# Side-chain replacements in a nanobody against a Sphaerotilaceae cellulose synthase

The target was a cellulose synthase from Sphaerotilaceae, or possibly one domain of it: MKRPTSDHDYHQQHQCSRQWRPFLLCLGQELAERLGPDGARALMRRLGGAMSRERPLPALELLPDLEAAMNTLWSDMDWGWVELQDTGDALRIVHHCAPLDAAFGVSARAWSGALLEGAYEQWLKAAGAGERLRVRQMPGSSNSPDTTLVFVLTS

The binder began as this nanobody (VHH): QVQLVESGGGSVQAGGSLRLSCAASGSISSIYAMGWFRQAPGKEREGVAALSRNGTYTYYADSVKGRFTVSLDNAKNTVYLQMNSLKPEDTALYYCAAAEFRVGVLINSVFYDYWGQGTQVTVSA

Structure prediction before any mutation:
């Protein structure tokens, strides 16, 4: 393993189990090659939805309680944490310290965030979000030097 | 599914008061939140006030805080908007809306599934 050159490099190198990391990196490369970016995104959205379906949230009405419940589940998985923001125009979803770069590599940022799109969309639809509402990663959030990803729930 | 019928609009002089009503009928058991939106001529529709049916949340736009009060009569399935200290800037078509989304009371129109036809409020100087 190359010695890290920044705090970000160190953190990224330790966010995924050494047992699984070489397999996931190769899997991500194969998915991108076989499916292309759109196909890889579609698969990731389905996988994120399935992960959230297996870990349902309780029926909650307050935004801070929903955020806390999501963070209990994320913490249990070592998948970082989330901040939920009502901006008046949308519900913003700010996910910190996702392990996606550590698992699939930085080159997978074009499609790997779709996993969280699917995960959040499943939870929010179960909370009553209508069929027209989608979770979409905000443009430019994948350019962050850290592992923070930003999404919106909107039509 | 859900029908919303507004009433109580009209003309009033600045400083006056109006009370809007919105009766909900149909499959209302799925409705979590109800709210009021308005659209002035040449402007986009904006959120005014909303509340959850169980009473845990109430929201107001900054432009109406302290002047407007939203309330709900669950026995009649009717939401009200009490508008006091009206200003000419409050002139708009006011819409009632209802949402099934259970997470927080958001005055963002994208989360509202059902809409009334609107009732006109005109405030003269």
């Amino acid at each position: 393993m190359k010695r890290p050159t920044s705090d970000h490099d160190y953190h990224q190198q330790h966010q995924c189990s050494r047992q699984w990391r070489p397999f996931l990196l190769c899997l991500g490369q194969e998915l991108a090659e076989r499916l292309g970016p759109d196909g890889a995104r579609a698969l990731m959205r389905r996988l994120g939805g399935a992960m959230s379906r297996e870990r349902p949230l309780p029926a909650l009405e307050l935004l801070p309680d929903l955020e806390a419940a999501m963070n209990t589940l994320w913490s249990d998985m070592d998948w970082g944490w989330v901040e939920l923001q009502d901006t008046g125009d949308a519900l913003r979803i700010v996910h910190h310290c996702a392990p996606l770069d550590a698992a699939f590599g930085v080159s997978a940022r074009a499609w790997s965030g779709a996993l969280l799109e699917g995960a959040y969309e499943q939870w929010l639809k179960a909370a009553g979000a209508g069929e027209r509402l989608r979770v979409r990663q905000m443009p430019g959030s994948s350019n962050s030097p850290d592992t923070t990803l930003v999404f919106v729930l909107t039509s | 599914q859900v029908q919303l019928v507004e009433s109580g609009g009209g003309s009033v002089q600045a400083g006056g008061s109006l009370r809007l009503s919105c009766a909900a009928s149909g499959s209302i058991s799925s409705i979590y939140a109800m709210g009021w939106f308005r659209q002035a001529p040449g402007k986009e529709r904006e959120g005014v006030a909303a509340l959850s049916r169980n009473g845990t949340y109430t929201y107001y736009a900054d432009s109406v805080k302290g002047r407007f009060t939203v309330s709900l009569d669950n026995a009649k399935n009717t939401v009200y908007l009490q508008m006091n200290s009206l200003k000419p800037e409050d002139t708009a078509l006011y819409y009632c809306a209802a949402a099934e989304f259970r997470v927080g009371v958001l005055i963002n129109s994208v989360f509202y599934d059902y809409w009334g036809q609107g009732t006109q409020v005109t405030v003269s100087a």

The site combined hydrophobic side chains, exposed backbone and acidic residues. Most of the starting contacts came from the binder's CDR3, with V103 against target L63 and L66, F101 at the helix end around target A127, N108 at the loop carrying target G88 and D89, and F111 near target L91 and L153. Residues are numbered sequentially along each chain, without an antibody numbering scheme.

All structures were predicted, and every effect on binding was computed from them rather than measured. Each design was compared with its parent sequence, the best one up to that point.

## 1. N108D

N108D produced a predicted loss. The CDR3 asparagine had rested against target G88 and D89 and hydrogen-bonded to their backbone, whereas the aspartate variant could not be placed reliably. Aspartate lacks the amide's hydrogen-bond donor, and its charge was probably unwelcome near target D86 and D89.

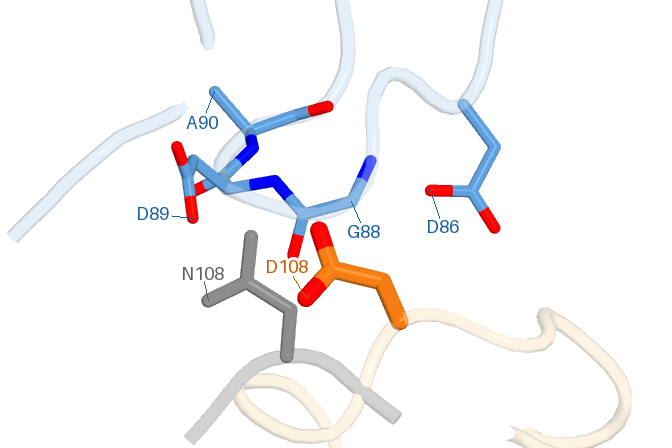
N108D beside target D86, G88, D89 and A90, with the old side chain in gray, the new one in orange and target residues in blue. In every panel, a dashed line is a polar contact in that particular model; only those that persist from model to model count as bonds in the text.

## 2. Y57I+L106A+N108E

The design Y57I+L106A+N108E was a poorer predicted binder. In the parent sequence, Y57 of CDR2 had touched target L62, L106 had met target D86, and N108 had bonded to the neighbouring loop. No dependable complex emerged. Reduced packing and added negative charge were both plausible causes, but their shares could not be separated.

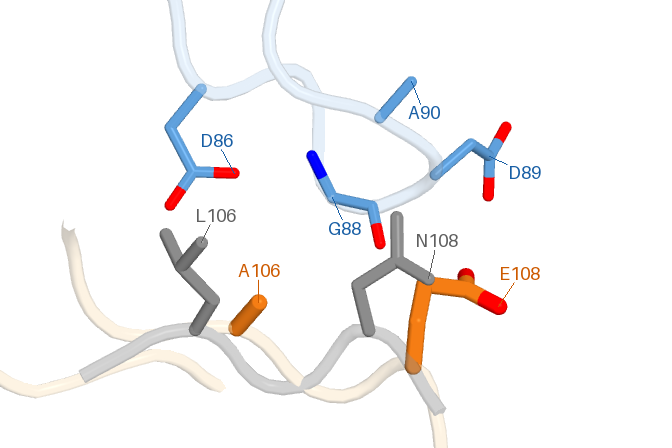
N108E and L106A with target D86, G88, D89 and A90.

## 3. F111I

F111I left predicted binding essentially unchanged, and the parent sequence was retained. The phenylalanine had lain against target A90, L91, L133 and L153, while isoleucine only grazed target R132 and L133. Binder N108 also lost its packing with target D89, and binder E44 approached that like charge. The contacts did not explain the neutral result, which suggested that the ring was dispensable.

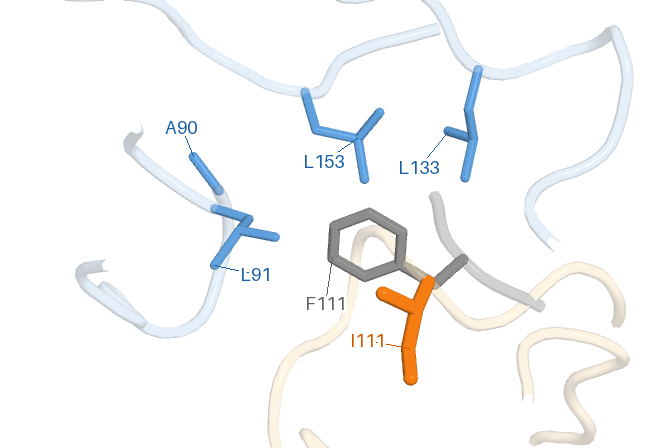
F111I among target A90, L91, L133 and L153.

## 4. F101Y

With F101Y, the modelled interaction got weaker. The original CDR3 ring had nestled against target L124, A127, G128 and A129, and the variant's placement was uncertain. Tyrosine adds only a hydroxyl, so this largely nonpolar spot may have offered it neither room nor a hydrogen-bond partner.

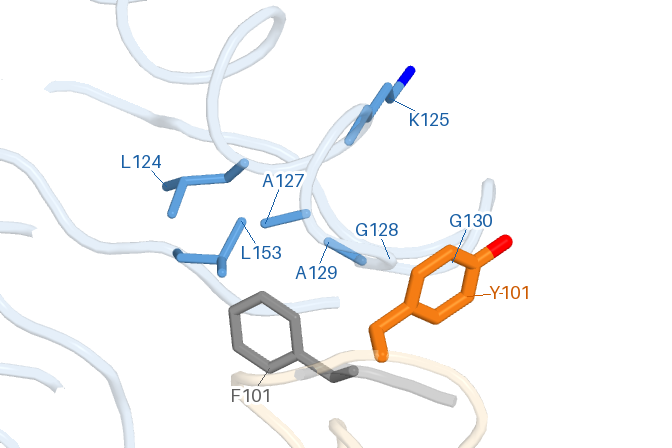
F101Y superimposed on the parent pose, near target L124, A127, G128 and A129.

## 5. F111W

F111W came out behind in the prediction. No credible arrangement replaced the phenylalanine's contacts with target A90, L91, L133 and L153. Since the smaller isoleucine had been tolerated, the bulk of the indole was a likely obstacle.

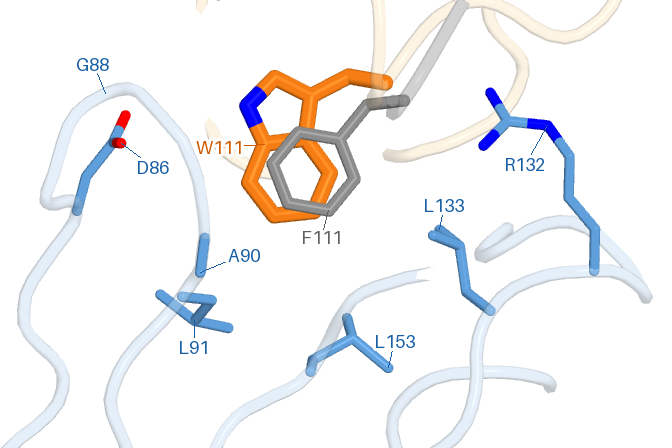
F111W with surrounding target residues, including A90, L91, L133 and L153.

## 6. N108E

Carrying N108E alone, the nanobody was predicted to bind worse. Where asparagine had bonded to the backbone of target G88 and D89, glutamate gave no well-defined complex. Acids of both lengths had now fared poorly, which pointed to repulsion from this acidic part of the target.

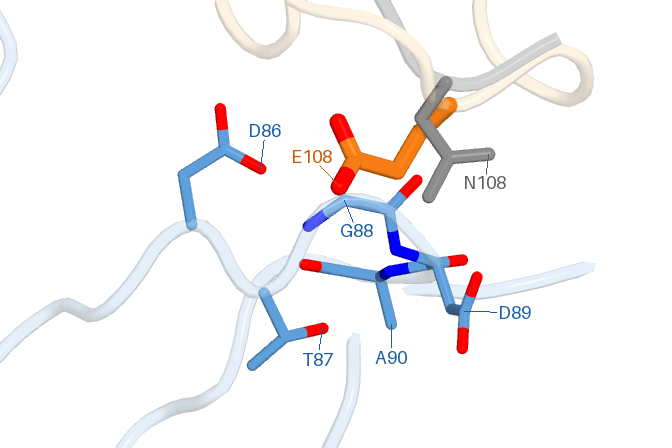
N108E laid onto the parent pose, beside target D86 through A90.

## 7. Y57L+R102M+L106H

A predicted loss followed Y57L+R102M+L106H. Binder Y57 and L106 had contacted target L62 and D86, respectively, and R102 had hydrogen-bonded to the backbone of target A126 and A127. Methionine cannot reproduce arginine's side-chain hydrogen bonding, but with an unresolved binding mode and simultaneous replacements, no single cause could be assigned.

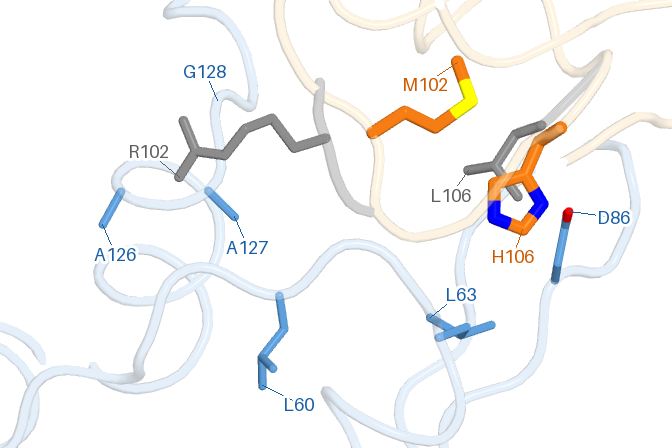
R102M and L106H overlaid on the parent pose, with target L63, D86, A126 and A127.

## 8. Y32I

Y32I made the nanobody a poorer predicted binder. This CDR1 tyrosine had leaned on target E61, and the variant had no trustworthy placement. A shorter, branched side chain may have failed to reach the glutamate, although that contact alone explained little.

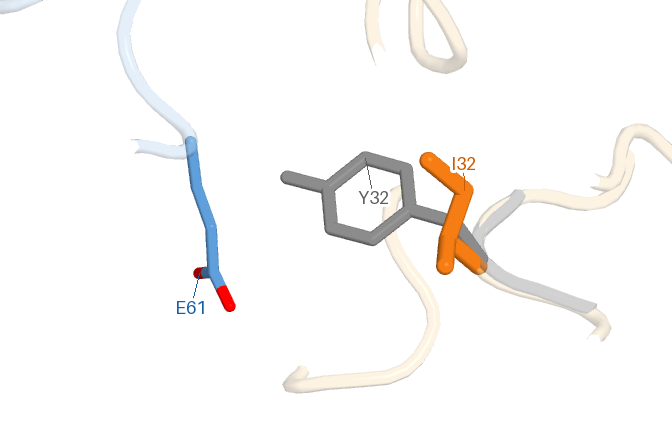
Y32I superimposed on the parent pose, next to target E61.

## 9. R102W

The modelled interaction weakened with R102W. Arginine had lain against target A127 and bonded to the backbone there and at A126; the contacts of tryptophan could not be established. Exposed carbonyls at a helix end generally suit a flexible, positive donor, a role that a rigid indole probably filled poorly.

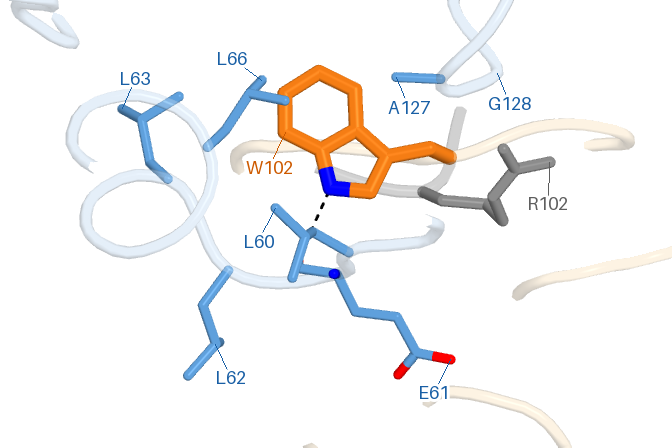
R102W with target L60 through L63, L66, A127 and G128.

## 10. G104T

G104T brought a large predicted gain and entered the parent sequence. Threonine kept the main-chain hydrogen bond that this CDR3 glycine had made with target E61 and added a side-chain bond to the same residue's backbone. Elsewhere, binder N108 gained packing with target D86, while binder F111 left target L133. The new bond, perhaps helped by a less flexible loop, plausibly accounted for the improvement.

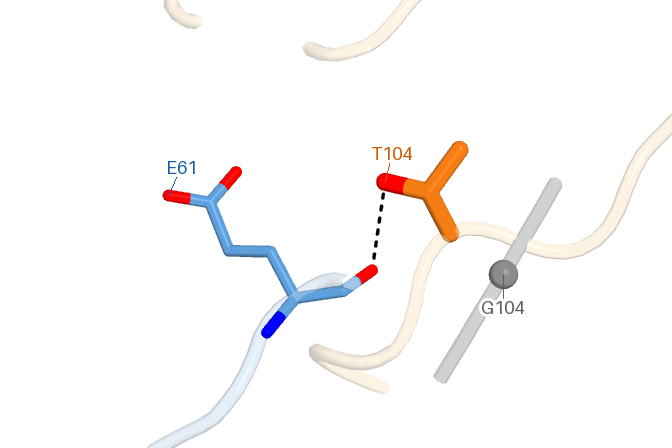
G104T beside target E61.

## 11. F101G

Against the new parent sequence, F101G was predicted to bind worse. The ring's packing with target L124 and A127 through A129 gave way to faint contact with G128 through G130. Binder R102 lost its hold on target A126 and A127 and bonded to G128 instead. New contacts from binder S109 to target G88 and binder V110 to target T154 apparently did not compensate.

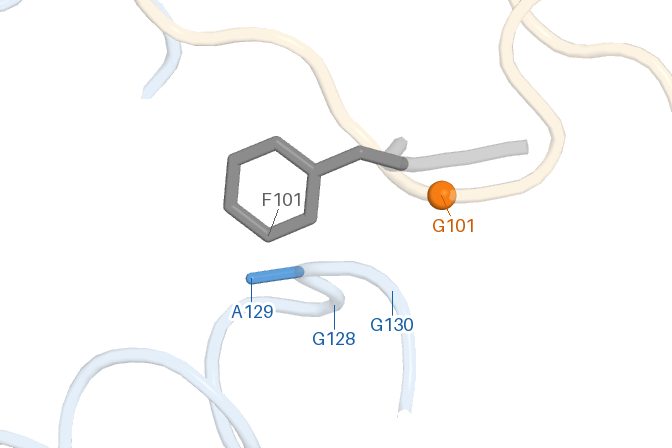
F101G near target G128, A129 and G130, with the old binder laid onto the new pose.

## 12. V103I+S109Y+F111L

V103I+S109Y+F111L came out ahead in the prediction, and all three replacements were carried forward with G104T. Like valine, I103 met target L63 and L66, but it touched E61 and A127 in place of L62. Y109 preserved a main-chain bond with target G88 and added packing against G88 and D89. L111 retained target L153 but lost L91, and binder V110 lost target A90. Greater surface coverage at 103 or 109 may have helped, although no design isolated either.

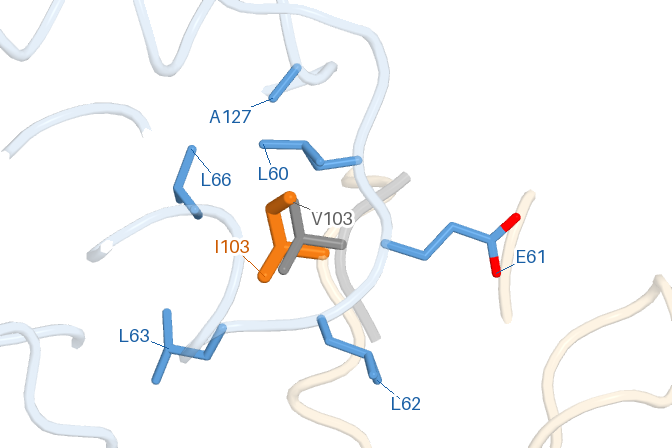
V103I among target L60 through L63, L66 and A127.

## 13. N108S

With N108S the modelled interaction got stronger, and this design became the parent sequence. Asparagine had been bonding to target D86 and the backbone of A90. Serine engaged D86 through both its side chain and main chain, bonded to the backbone of target T87, G88 and A90, and lay against G88 through A90. Its compact hydroxyl side chain seemed to fit the loop more closely.

Binder I103 also gained target L60 and L62 while releasing A127, and binder L106 reached target L63. Binder Y32 lost contact with target E61.

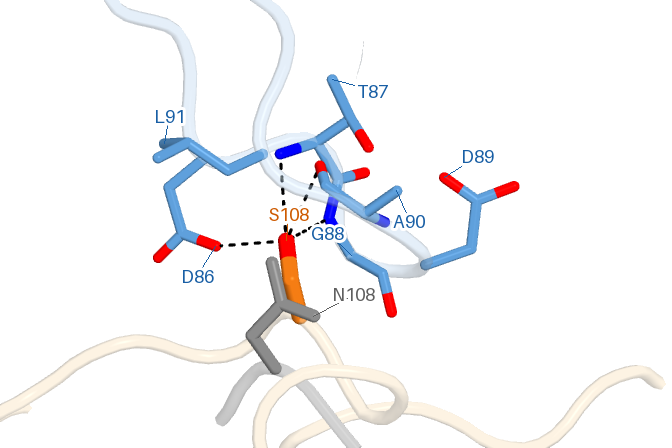
N108S alongside target D86 through L91.

## 14. I103N

I103N caused a large predicted loss. Isoleucine had been seated among target L60, E61, L62, L63 and L66, whereas the variant found no convincing position. An amide of similar size would have to shed water without finding partners among the leucine side chains, a likely reason for the penalty.

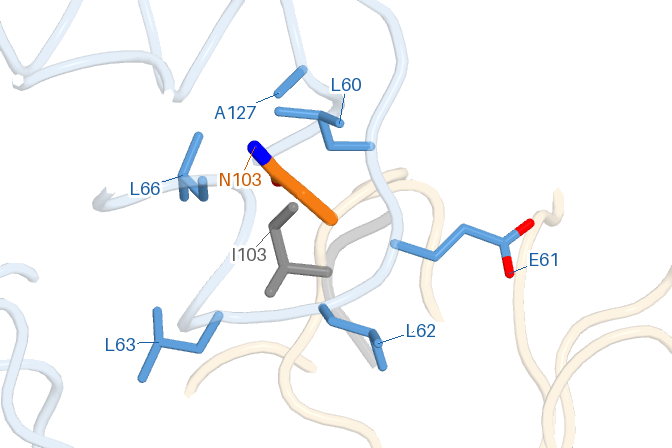
I103N with target L60 through L63, L66 and A127.

## 15. I103R+I107Q+S108Y

The combination I103R+I107Q+S108Y was a far poorer predicted binder. In the parent sequence, I103 had occupied the target's leucine patch, I107 had touched target G88 and bonded through its main chain to D86, and S108 had fitted the adjoining loop. The new complex was too uncertain to interpret. Charge at 103 and bulk at 108 were reasonable suspects, but neither was tested alone.

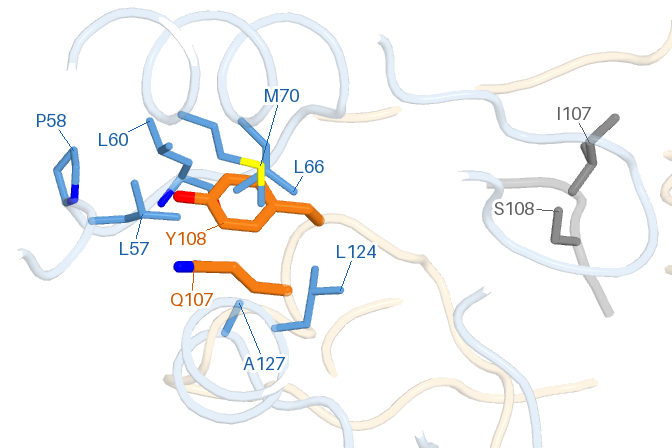
S108Y and I107Q laid onto the parent pose, with target L57, P58, L60, L66, M70, L124 and A127.

## 16. Y112P

Y112P fell far behind in the prediction. The main chain of this CDR3 tyrosine had hydrogen-bonded to target R132, and no reliable geometry was obtained with proline. Because proline restricts backbone angles and lacks an amide hydrogen, it may have distorted the stretch of CDR3 that presented this bond.

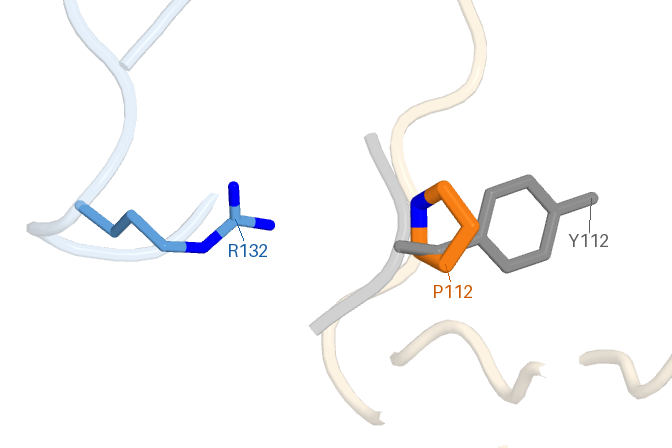
Y112P overlaid on the parent pose, beside target R132.

## 17. F101N

After F101N, the nanobody was predicted to bind much worse. Asparagine merely brushed target G128 through G130, giving up the ring's contacts with L124 and A127. As with glycine, binder R102 shifted from target A126 and A127 to G128, and new packing of binder I103 on target A127 and A129 did not appear to make up for it. The phenyl ring thus seemed both to fill its own site and to position its neighbour.

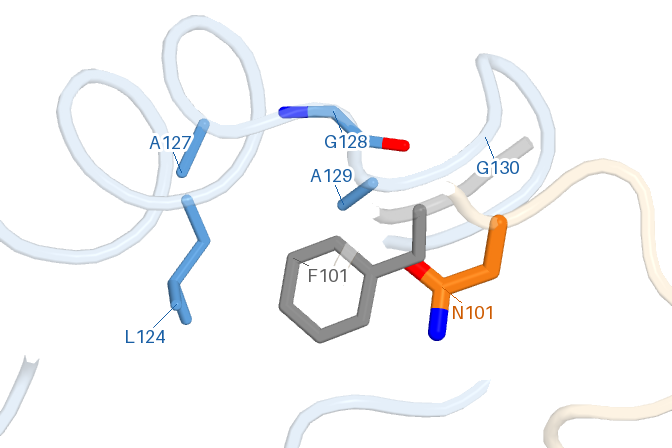
F101N with target L124 and A127 through G130.

## The resulting nanobody and the target's preferences

Design 13 was the best overall, a far better predicted binder than the start, with a confidently modelled interface. It carried V103I+G104T+N108S+S109Y+F111L: QVQLVESGGGSVQAGGSLRLSCAASGSISSIYAMGWFRQAPGKEREGVAALSRNGTYTYYADSVKGRFTVSLDNAKNTVYLQMNSLKPEDTALYYCAAAEFRITVLISYVLYDYWGQGTQVTVSA

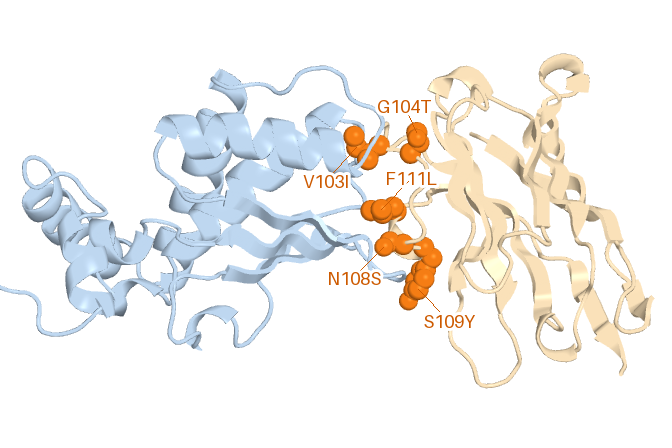
The whole final complex, with the target in pale blue, the binder in pale orange and side chains that differ from the start as orange spheres.

The predictions favored a CDR3 that paired hydrophobic anchors with hydrogen bonds to the target's backbone. The anchors were phenylalanine at 101, against target L124 and A127 through A129, and an aliphatic residue such as isoleucine at 103, among the leucines from L60 to L66. Small hydroxyl side chains were preferred at 104, where threonine met target E61, and at 108, where serine engaged target D86 through A90. Arginine at 102 suited the helix end at target A126 and A127.

Supporting contacts included binder Y57 on target E61 and L62, binder L106 on target L63 and D86, main-chain bonds from binder I107, Y109, V110 and Y112, and a salt bridge from binder D113 to target R132. Position 111 tolerated a medium-sized aliphatic side chain.

On the binder, the predictions argued against acids at 108, a polar residue at 103, removal or hydroxylation of the ring at 101, tryptophan at 102 or 111, and proline at 112.